The target is acylphosphatase, with the sequence: MIRQRVIVHGRVQAVGFRFSARVEAQRLGVSGWIKNRSDGAVEAEIEGEAAAVDAMLSWLDEGPPGADVTSMSTADLAPTGERGFRVVS

The starting binder is a nanobody, numbered sequentially along its chain: EVQLVESGGGLVQPGGSLTLSCAASGFTSSSRPMAWYRQAPGKKRELVAGILPYGSTEYMDSVKGRFTISRDNAKNSVYLQMNSLRAEDTAVYYCATTNRHSFRRFDPDRDALWGQGTLVTVSS

This is the structural model for those sequences.
Amino acid sequence: MIRQRVIVHGRVQAVGFRFSARVEAQRLGVSGWIKNRSDGAVEAEIEGEAAAVDAMLSWLDEGPPGADVTSMSTADLAPTGERGFRVVS
Amino acid sequence: EVQLVESGGGLVQPGGSLTLSCAASGFTSSSRPMAWYRQAPGKKRELVAGILPYGSTEYMDSVKGRFTISRDNAKNSVYLQMNSLRAEDTAVYYCATTNRHSFRRFDPDRDALWGQGTLVTVSS
């Protein structure tokens, strides 16, 4: 299990980003959470098997239709055993 | 300063093998996608193989089953094992990285950091 903190920059709020991310996380078997930040970015923590995390990072870097991701940063975290993927306001 | 240095190119007969190495400095190679591209004279650079931060790999169809990309995190290095080499594999091979997290639809001229390249010649 691998856990990552992710900050996504660009035109990423008010484009359905968080809800699309939950759908993709469910398809990939990725747990964690996603929220909008006050600075306009989207922040997430994602946890899953290595291949699932690679795929989820690739998805987050592109975003849903209507998003324009300009950069993404990541940092390693210790896995927590969290289940499910939730949208946090 | 971020740098990529390729080595291991040379002259090899058809059916032969070579291992290319890419040493990264100024960043941790496991934190970004790493890839090998190649460019034959008069042709565009094309993706040969890529490796994502947690080990997922991708290969162009013509090298699948013959080439293997790998990463050694302790040496901050990426390798391309090339087997069953053919004349059409003759090219300058470039190591590349990107701040993106996908090899799909990224613009190699804008999105990639490149090494200087290493020449592979497959000839009898």

All structures and binding effects described here are computed predictions; none was measured in a laboratory.

Q: What happens on mutating the binder's proline 53 to glycine in CDR2 and arginine 100 to leucine in CDR3?

A: The variant is a much poorer predicted binder. Arg100 forms a salt bridge with target Asp61 and hydrogen-bonds to its backbone, while Pro53 only grazes target Asp54. Leucine cannot replace those polar bonds, and glycine may loosen the loop, but the variant has no reliable modelled position in which to check either idea.

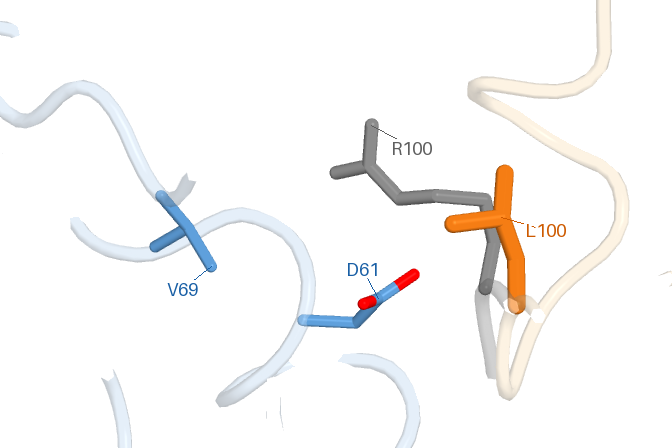
Arginine 100 to leucine near target Asp61 and Val69, with the old side chain gray, the new one orange and target residues blue. These views use one predicted model apiece and draw its polar contacts as dashes; the description keeps to bonds found in a majority of the models.

Q: How does the binder fare with leucine 52 to valine, tyrosine 54 to phenylalanine and glycine 55 to alanine, all in CDR2?

A: The combination is computed to be very unfavorable. All three original residues meet Asp54 on a target helix, Leu52 by packing, Gly55 through a backbone hydrogen bond and Tyr54 in both ways. The new contacts are uncertain, and the loss cannot be assigned to any one mutation.

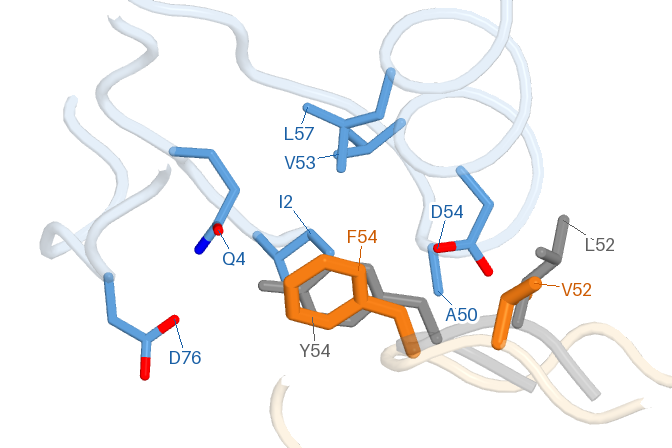
Tyrosine 54 to phenylalanine and leucine 52 to valine, with target Gln4, Asp54, Leu57 and Asp76.

Q: What about the binder's leucine 52 to aspartate alone?

A: The modelled interaction gets far weaker. Leu52 rests against target Asp54, so the mutation would bring two negative charges together. Repulsion and lost packing plausibly explain why no convincing complex emerges.

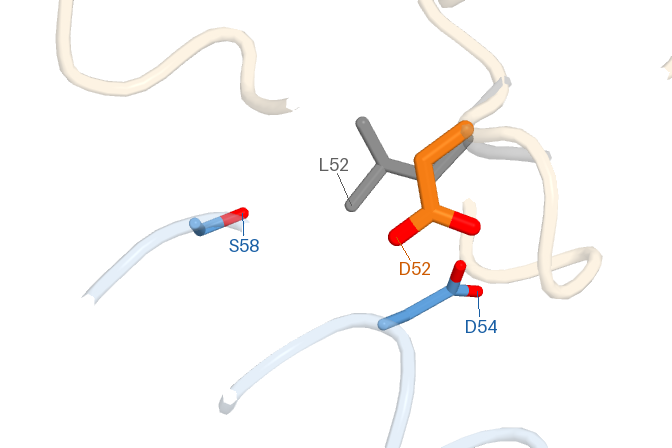
Leucine 52 to aspartate, overlaid on the earlier design's pose beside target Asp54 and Ser58.

Q: What follows from mutating the binder's leucine 52 to alanine and, in CDR3, serine 102 to threonine?

A: The variant is less likely to bind, by the model, and its placement is uncertain. Alanine may be too short to reach target Asp54 as leucine does. Ser102 only brushes target Ser58 and Asp61, though threonine's extra methyl group could also contribute.

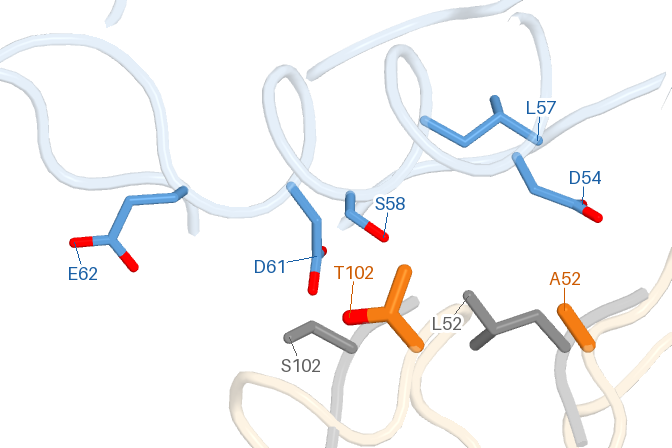
Serine 102 to threonine and leucine 52 to alanine, with target Asp54, Ser58 and Asp61.

Q: How does the binder respond to glycine 55 to tyrosine?

A: It becomes a far poorer predicted binder, with no dependable bound arrangement. Gly55 makes a backbone hydrogen bond with target Asp54. Glycine allows backbone angles that other residues find costly, so tyrosine may distort this part of CDR2.

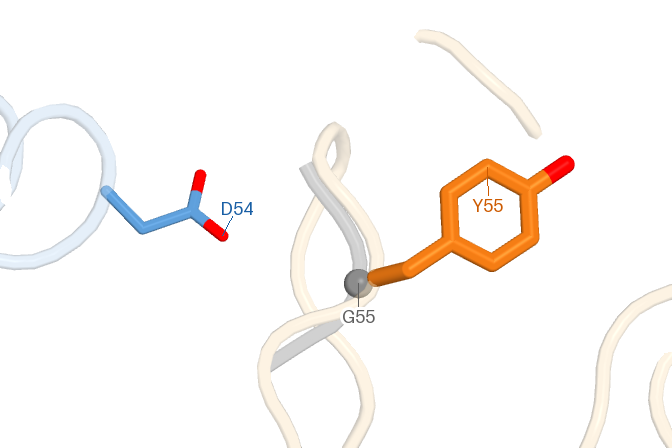
Glycine 55 to tyrosine beside target Asp54.

Q: What is the effect of the binder's tyrosine 54 to valine together with arginine 105 to histidine in CDR3?

A: The pair is computed to be strongly unfavorable. Tyr54 lies against a largely nonpolar target patch of Ile2, Gln4, Ala50, Val53, Asp54 and Leu57, and Arg105 forms a salt bridge with target Glu62. The model cannot place the variant with confidence, but valine would cover less of the patch, and mostly neutral histidine would pair poorly with glutamate.

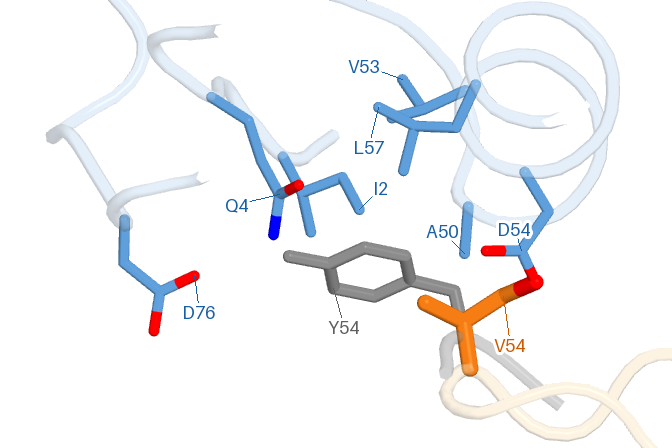
Tyrosine 54 to valine among target Ile2, Gln4, Ala50, Val53 and Leu57.

Q: What does serine 102 to phenylalanine do to the binder?

A: It makes binding much less likely, by the model. Ser102 has only glancing contact with target Ser58 and Asp61, but that need not mean there is room to spare. A large ring may crowd the helix or reshape CDR3, although its actual position is unresolved.

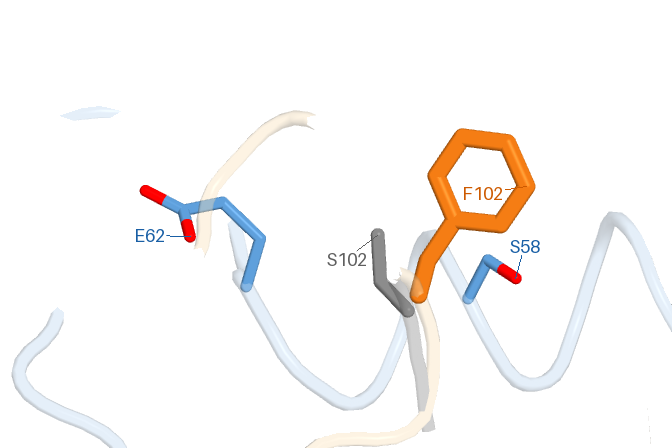
Serine 102 to phenylalanine near target Ser58 and Glu62.

Q: Suppose the binder takes leucine 52 to asparagine, glycine 55 to alanine and serine 56 to asparagine. What results?

A: The modelled interaction gets much weaker, leaving no clear binding geometry. These CDR2 residues surround target Asp54, with Ser56 hydrogen-bonding through both backbone and side chain. Asparagine can donate hydrogen bonds too, but its longer reach may not fit, and the other mutations could matter as much.

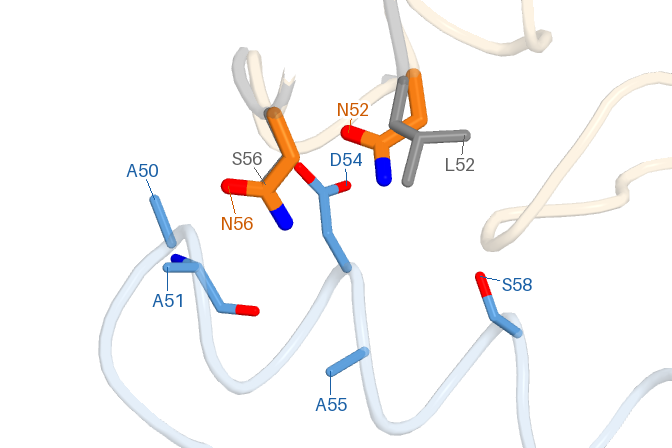
Serine 56 to asparagine and leucine 52 to asparagine, overlaid on the earlier pose near target Ala51, Asp54 and Ser58.

Q: How do leucine 52 to lysine and arginine 100 to tyrosine affect the binder?

A: Together they are computed to be highly unfavorable, and the new contacts cannot be read reliably. Lysine might seem a natural partner for target Asp54, but tyrosine cannot keep Arg100's salt bridge to target Asp61. Any benefit from the added charge fails to rescue the pair.

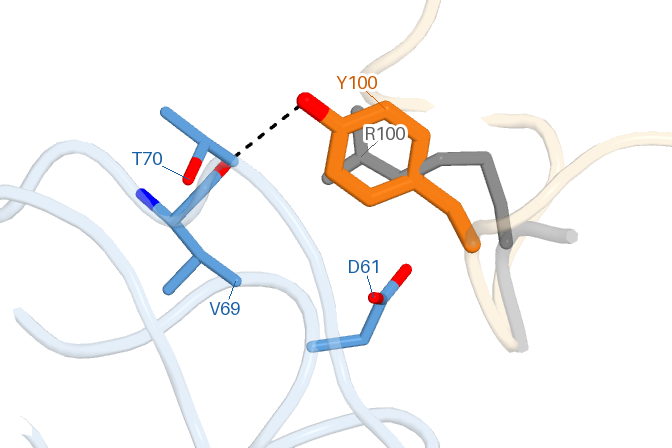
Arginine 100 to tyrosine, with target Asp61, Val69 and Thr70.

Q: And the binder's leucine 52 to isoleucine with arginine 105 to serine?

A: This is a much poorer predicted binder, with no settled position on the target. Serine lacks the charge and length that let Arg105 pair with target Glu62. Isoleucine branches closer to the backbone than leucine and may also fit differently against target Asp54.

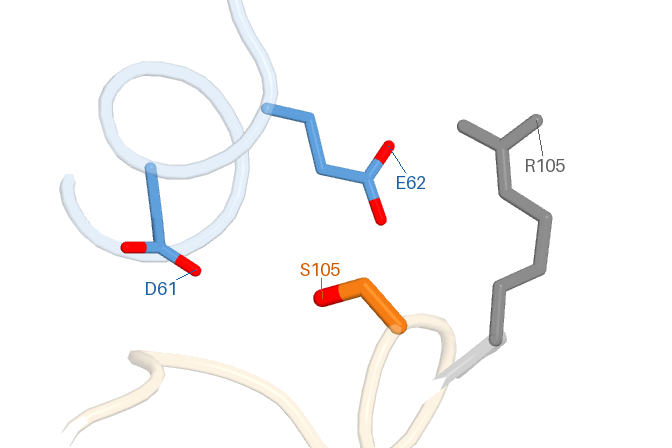
Arginine 105 to serine, overlaid on the earlier pose beside target Asp61 and Glu62.

Q: What comes of mutating the binder's glycine 55 to arginine?

A: The modelled interaction gets weaker, though less severely than with tyrosine. Whether the backbone hydrogen bond to target Asp54 survives is unclear. Since even a side chain of complementary charge loses ground, glycine's small size or backbone freedom probably matters here.

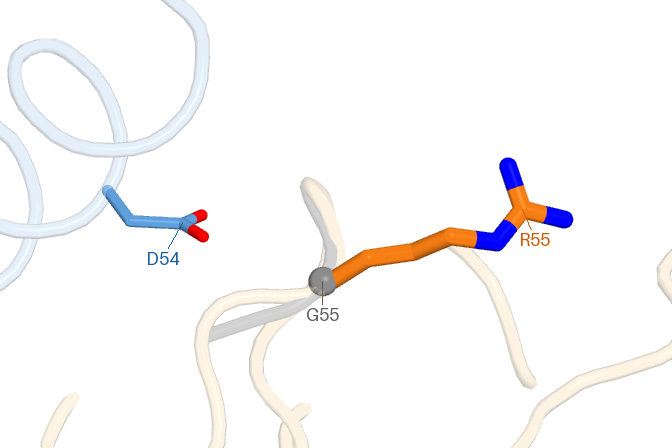
Glycine 55 to arginine beside target Asp54.

Q: What comes of mutating the binder's tyrosine 54 to phenylalanine alone?

A: The variant is a far better predicted binder and becomes the working design. The ring still contacts target Ile2, Gln4, Ala50, Val53, Asp54 and Leu57, and the backbone hydrogen bond to Asp54 remains. The hydroxyl's hydrogen bonds to target Gln4 and Asp76 disappear, which suggests that they did not repay the cost of taking polar groups out of water. The earlier loss with this mutation now points to its companions, Val52, Ala55 or both.

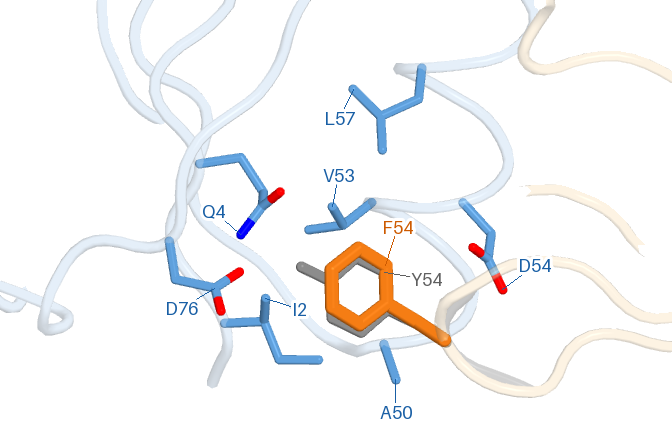
Tyrosine 54 to phenylalanine among target Ile2, Gln4, Val53, Leu57 and Asp76.

Q: With Phe54 carried forward, how does the binder fare with leucine 52 to histidine and glycine 55 to tyrosine?

A: It is far less likely to bind, by the model. His52 still lies against target Asp54, and Tyr55 keeps the backbone hydrogen bond to it, so the contacts do not explain the drop. The result does agree with the earlier loss from Tyr55 alone.

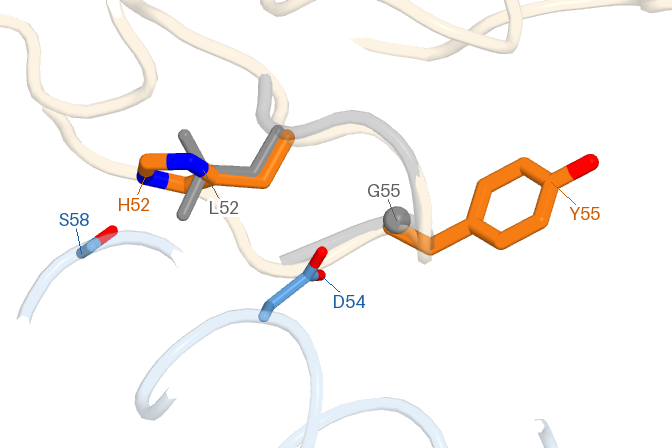
Leucine 52 to histidine and glycine 55 to tyrosine, with target Asp54 and Ser58.

Q: What happens with the binder's leucine 52 to arginine and, in CDR3, histidine 101 to phenylalanine?

A: Predicted binding is about the same, and the working design stays as it is. Arg52 touches target Asp54 as leucine does, without forming a salt bridge. Phe101 keeps histidine's packing against target Leu57, Asp61 and Met72 and its backbone hydrogen bonds to Ser58 and Asp61, and also reaches Thr74. Binder Ser56 gains contact with target Ala51, and binder Ser102 a backbone hydrogen bond to Asp61. These additions bring no net gain, possibly because the two mutations offset each other.

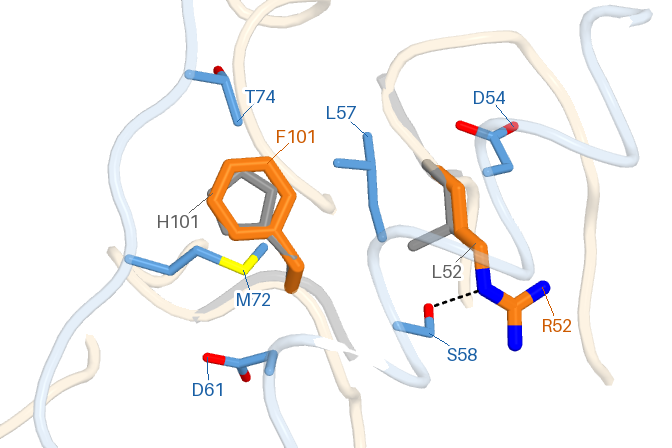
Histidine 101 to phenylalanine and leucine 52 to arginine, with target Asp54, Leu57, Met72 and Thr74.

Q: What if the binder pairs histidine 101 to phenylalanine with proline 53 to leucine?

A: The pair is computed to be favorable, and both mutations enter the working design. Leu53 makes a backbone hydrogen bond to target Asp54, which proline, lacking an amide hydrogen, only skims. Phe101 again adds target Thr74 to its contacts, although its backbone bond to target Ser58 is lost, as is binder Ser102's packing there. The more hydrophobic ring may suit target Leu57 and Met72, but neither mutation can be credited separately.

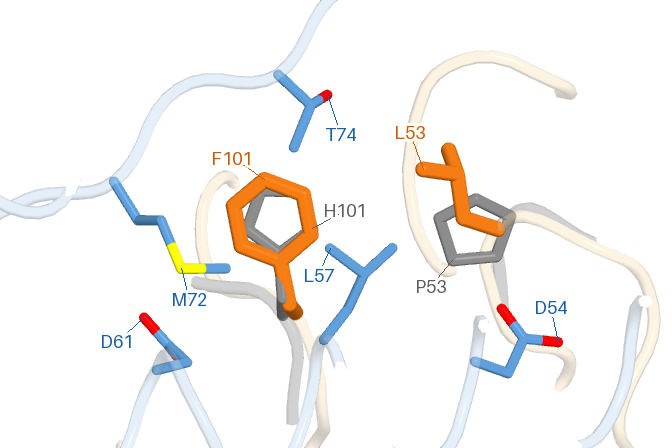
Histidine 101 to phenylalanine and proline 53 to leucine, with target Asp54, Leu57, Met72 and Thr74.

Q: How does this working design respond to leucine 52 to histidine, leucine 53 to arginine and serine 56 to lysine?

A: The modelled interaction gets far weaker, and no trustworthy complex is found. All three original residues contact target Asp54. Positive charges might be expected to attract it, but long side chains may disrupt the close fit, and Ser56's hydrogen-bonding hydroxyl is gone.

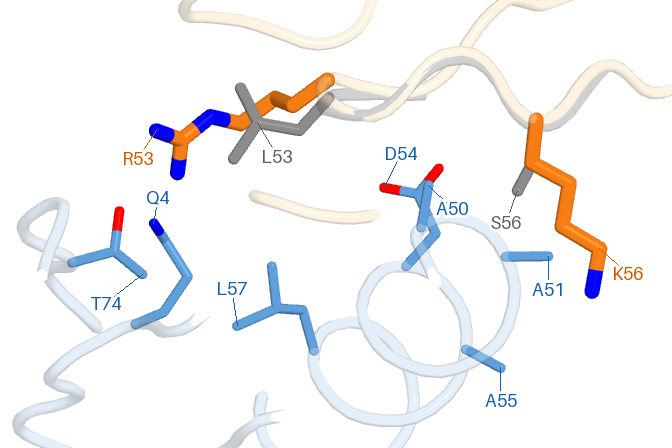
Leucine 53 to arginine and serine 56 to lysine, overlaid on the earlier pose near target Ala51, Asp54 and Leu57.

Q: What about the binder's leucine 53 to proline and glutamate 58 to aspartate in CDR2, with proline 108 to glutamine in CDR3?

A: The variant is more likely to bind, by the model, and becomes the working design. Restoring Pro53 gives up the backbone bond to target Asp54, and binder positions 58 and 108 have no lasting target contact before or after. Elsewhere, Phe101 regains its backbone bond to target Ser58, Ser102 gains packing and a backbone bond with target Asp61, and Arg100 loses its bond to that residue's backbone. An indirect adjustment of CDR3 is plausible, but the contacts do not identify the mutation responsible.

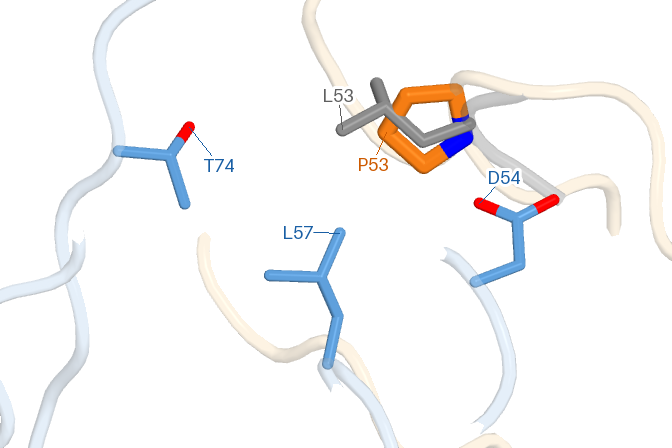
Leucine 53 to proline near target Asp54, Leu57 and Thr74.

Q: What follows from the binder's phenylalanine 54 to proline and phenylalanine 101 to tyrosine?

A: The result is a much poorer predicted binder whose placement is unclear. Proline removes the ring from the patch around target Val53 and Leu57 and cannot donate a backbone hydrogen bond to target Asp54. Tyrosine would add a polar hydroxyl near target Met72, with an effect that cannot be separated from proline's.

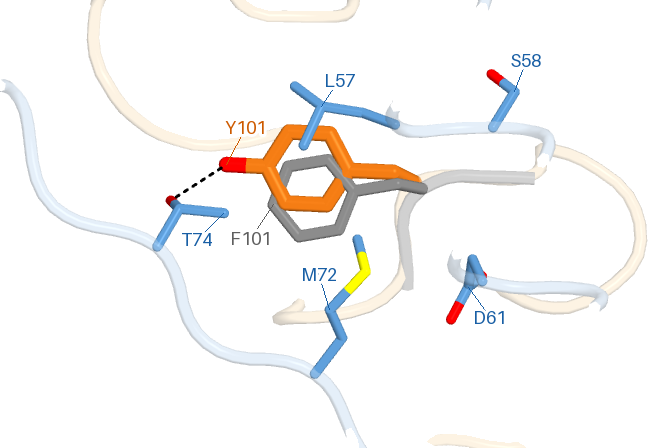
Phenylalanine 101 to tyrosine among target Leu57, Asp61, Met72 and Thr74.

Q: How does the binder fare with proline 53 to lysine, phenylalanine 54 to asparagine and arginine 100 to methionine?

A: The combination is computed to be very unfavorable, and its contacts are undetermined. Small, polar asparagine is probably a poor substitute for Phe54 on the nonpolar patch. Methionine cannot reproduce Arg100's salt bridge to target Asp61 or its hydrogen bond, now to the backbone of target Val69. Lysine may also alter the shape of CDR2.

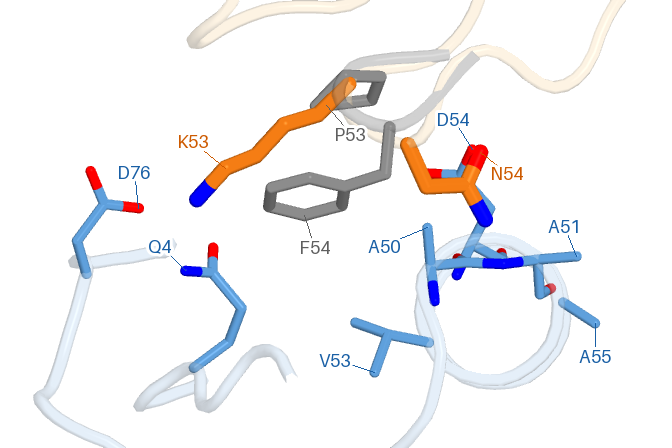
Phenylalanine 54 to asparagine and proline 53 to lysine, overlaid on the earlier pose near target Gln4, Val53 and Asp54.

The best design overall is a far better predicted binder than the start. It carries tyrosine 54 to phenylalanine, glutamate 58 to aspartate, histidine 101 to phenylalanine and proline 108 to glutamine: EVQLVESGGGLVQPGGSLTLSCAASGFTSSSRPMAWYRQAPGKKRELVAGILPFGSTDYMDSVKGRFTISRDNAKNSVYLQMNSLRAEDTAVYYCATTNRFSFRRFDQDRDALWGQGTLVTVSS

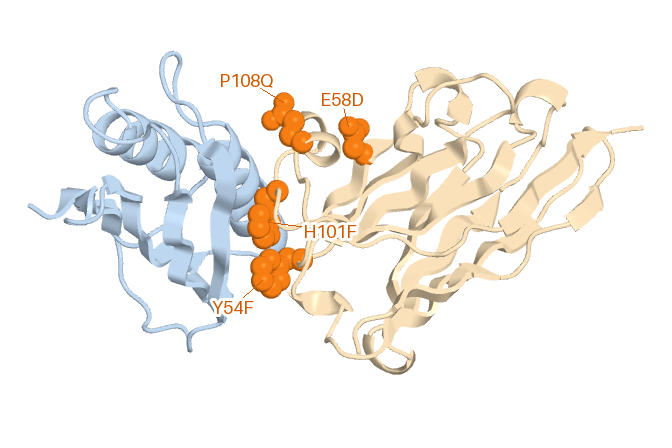
The final complex, with the target pale blue, the binder pale orange and side chains that differ from the start as orange spheres.

Against this target, the predictions favor nonpolar rings on the hydrophobic surface around Leu57, together with partners for the acidic Asp54, Asp61 and Glu62. Binder Phe54 covers the patch that includes target Ile2, Ala50 and Val53, and it is the only substitution computed to help on its own. Binder Phe101 reaches target Met72 and Thr74, though its support comes only from combined mutations.

Around target Asp54, the model favors binder Leu52 for packing, Gly55 with no side chain, and Ser56 with its short hydroxyl, while position 53 accommodates proline or leucine. In CDR3, it favors long, positive side chains: Arg100 pairs with target Asp61, and Arg104 and Arg105 with target Glu62. The binder's small Ser102 hydrogen-bonds to both of those acids in the final design.

The predictions argue most directly against aspartate at binder position 52, large side chains at 55 and a bulky ring at 102. Variants that remove the ring at 54 or replace Ser56, Arg100 or Arg105 are also much poorer predicted binders, although each carries other mutations as well.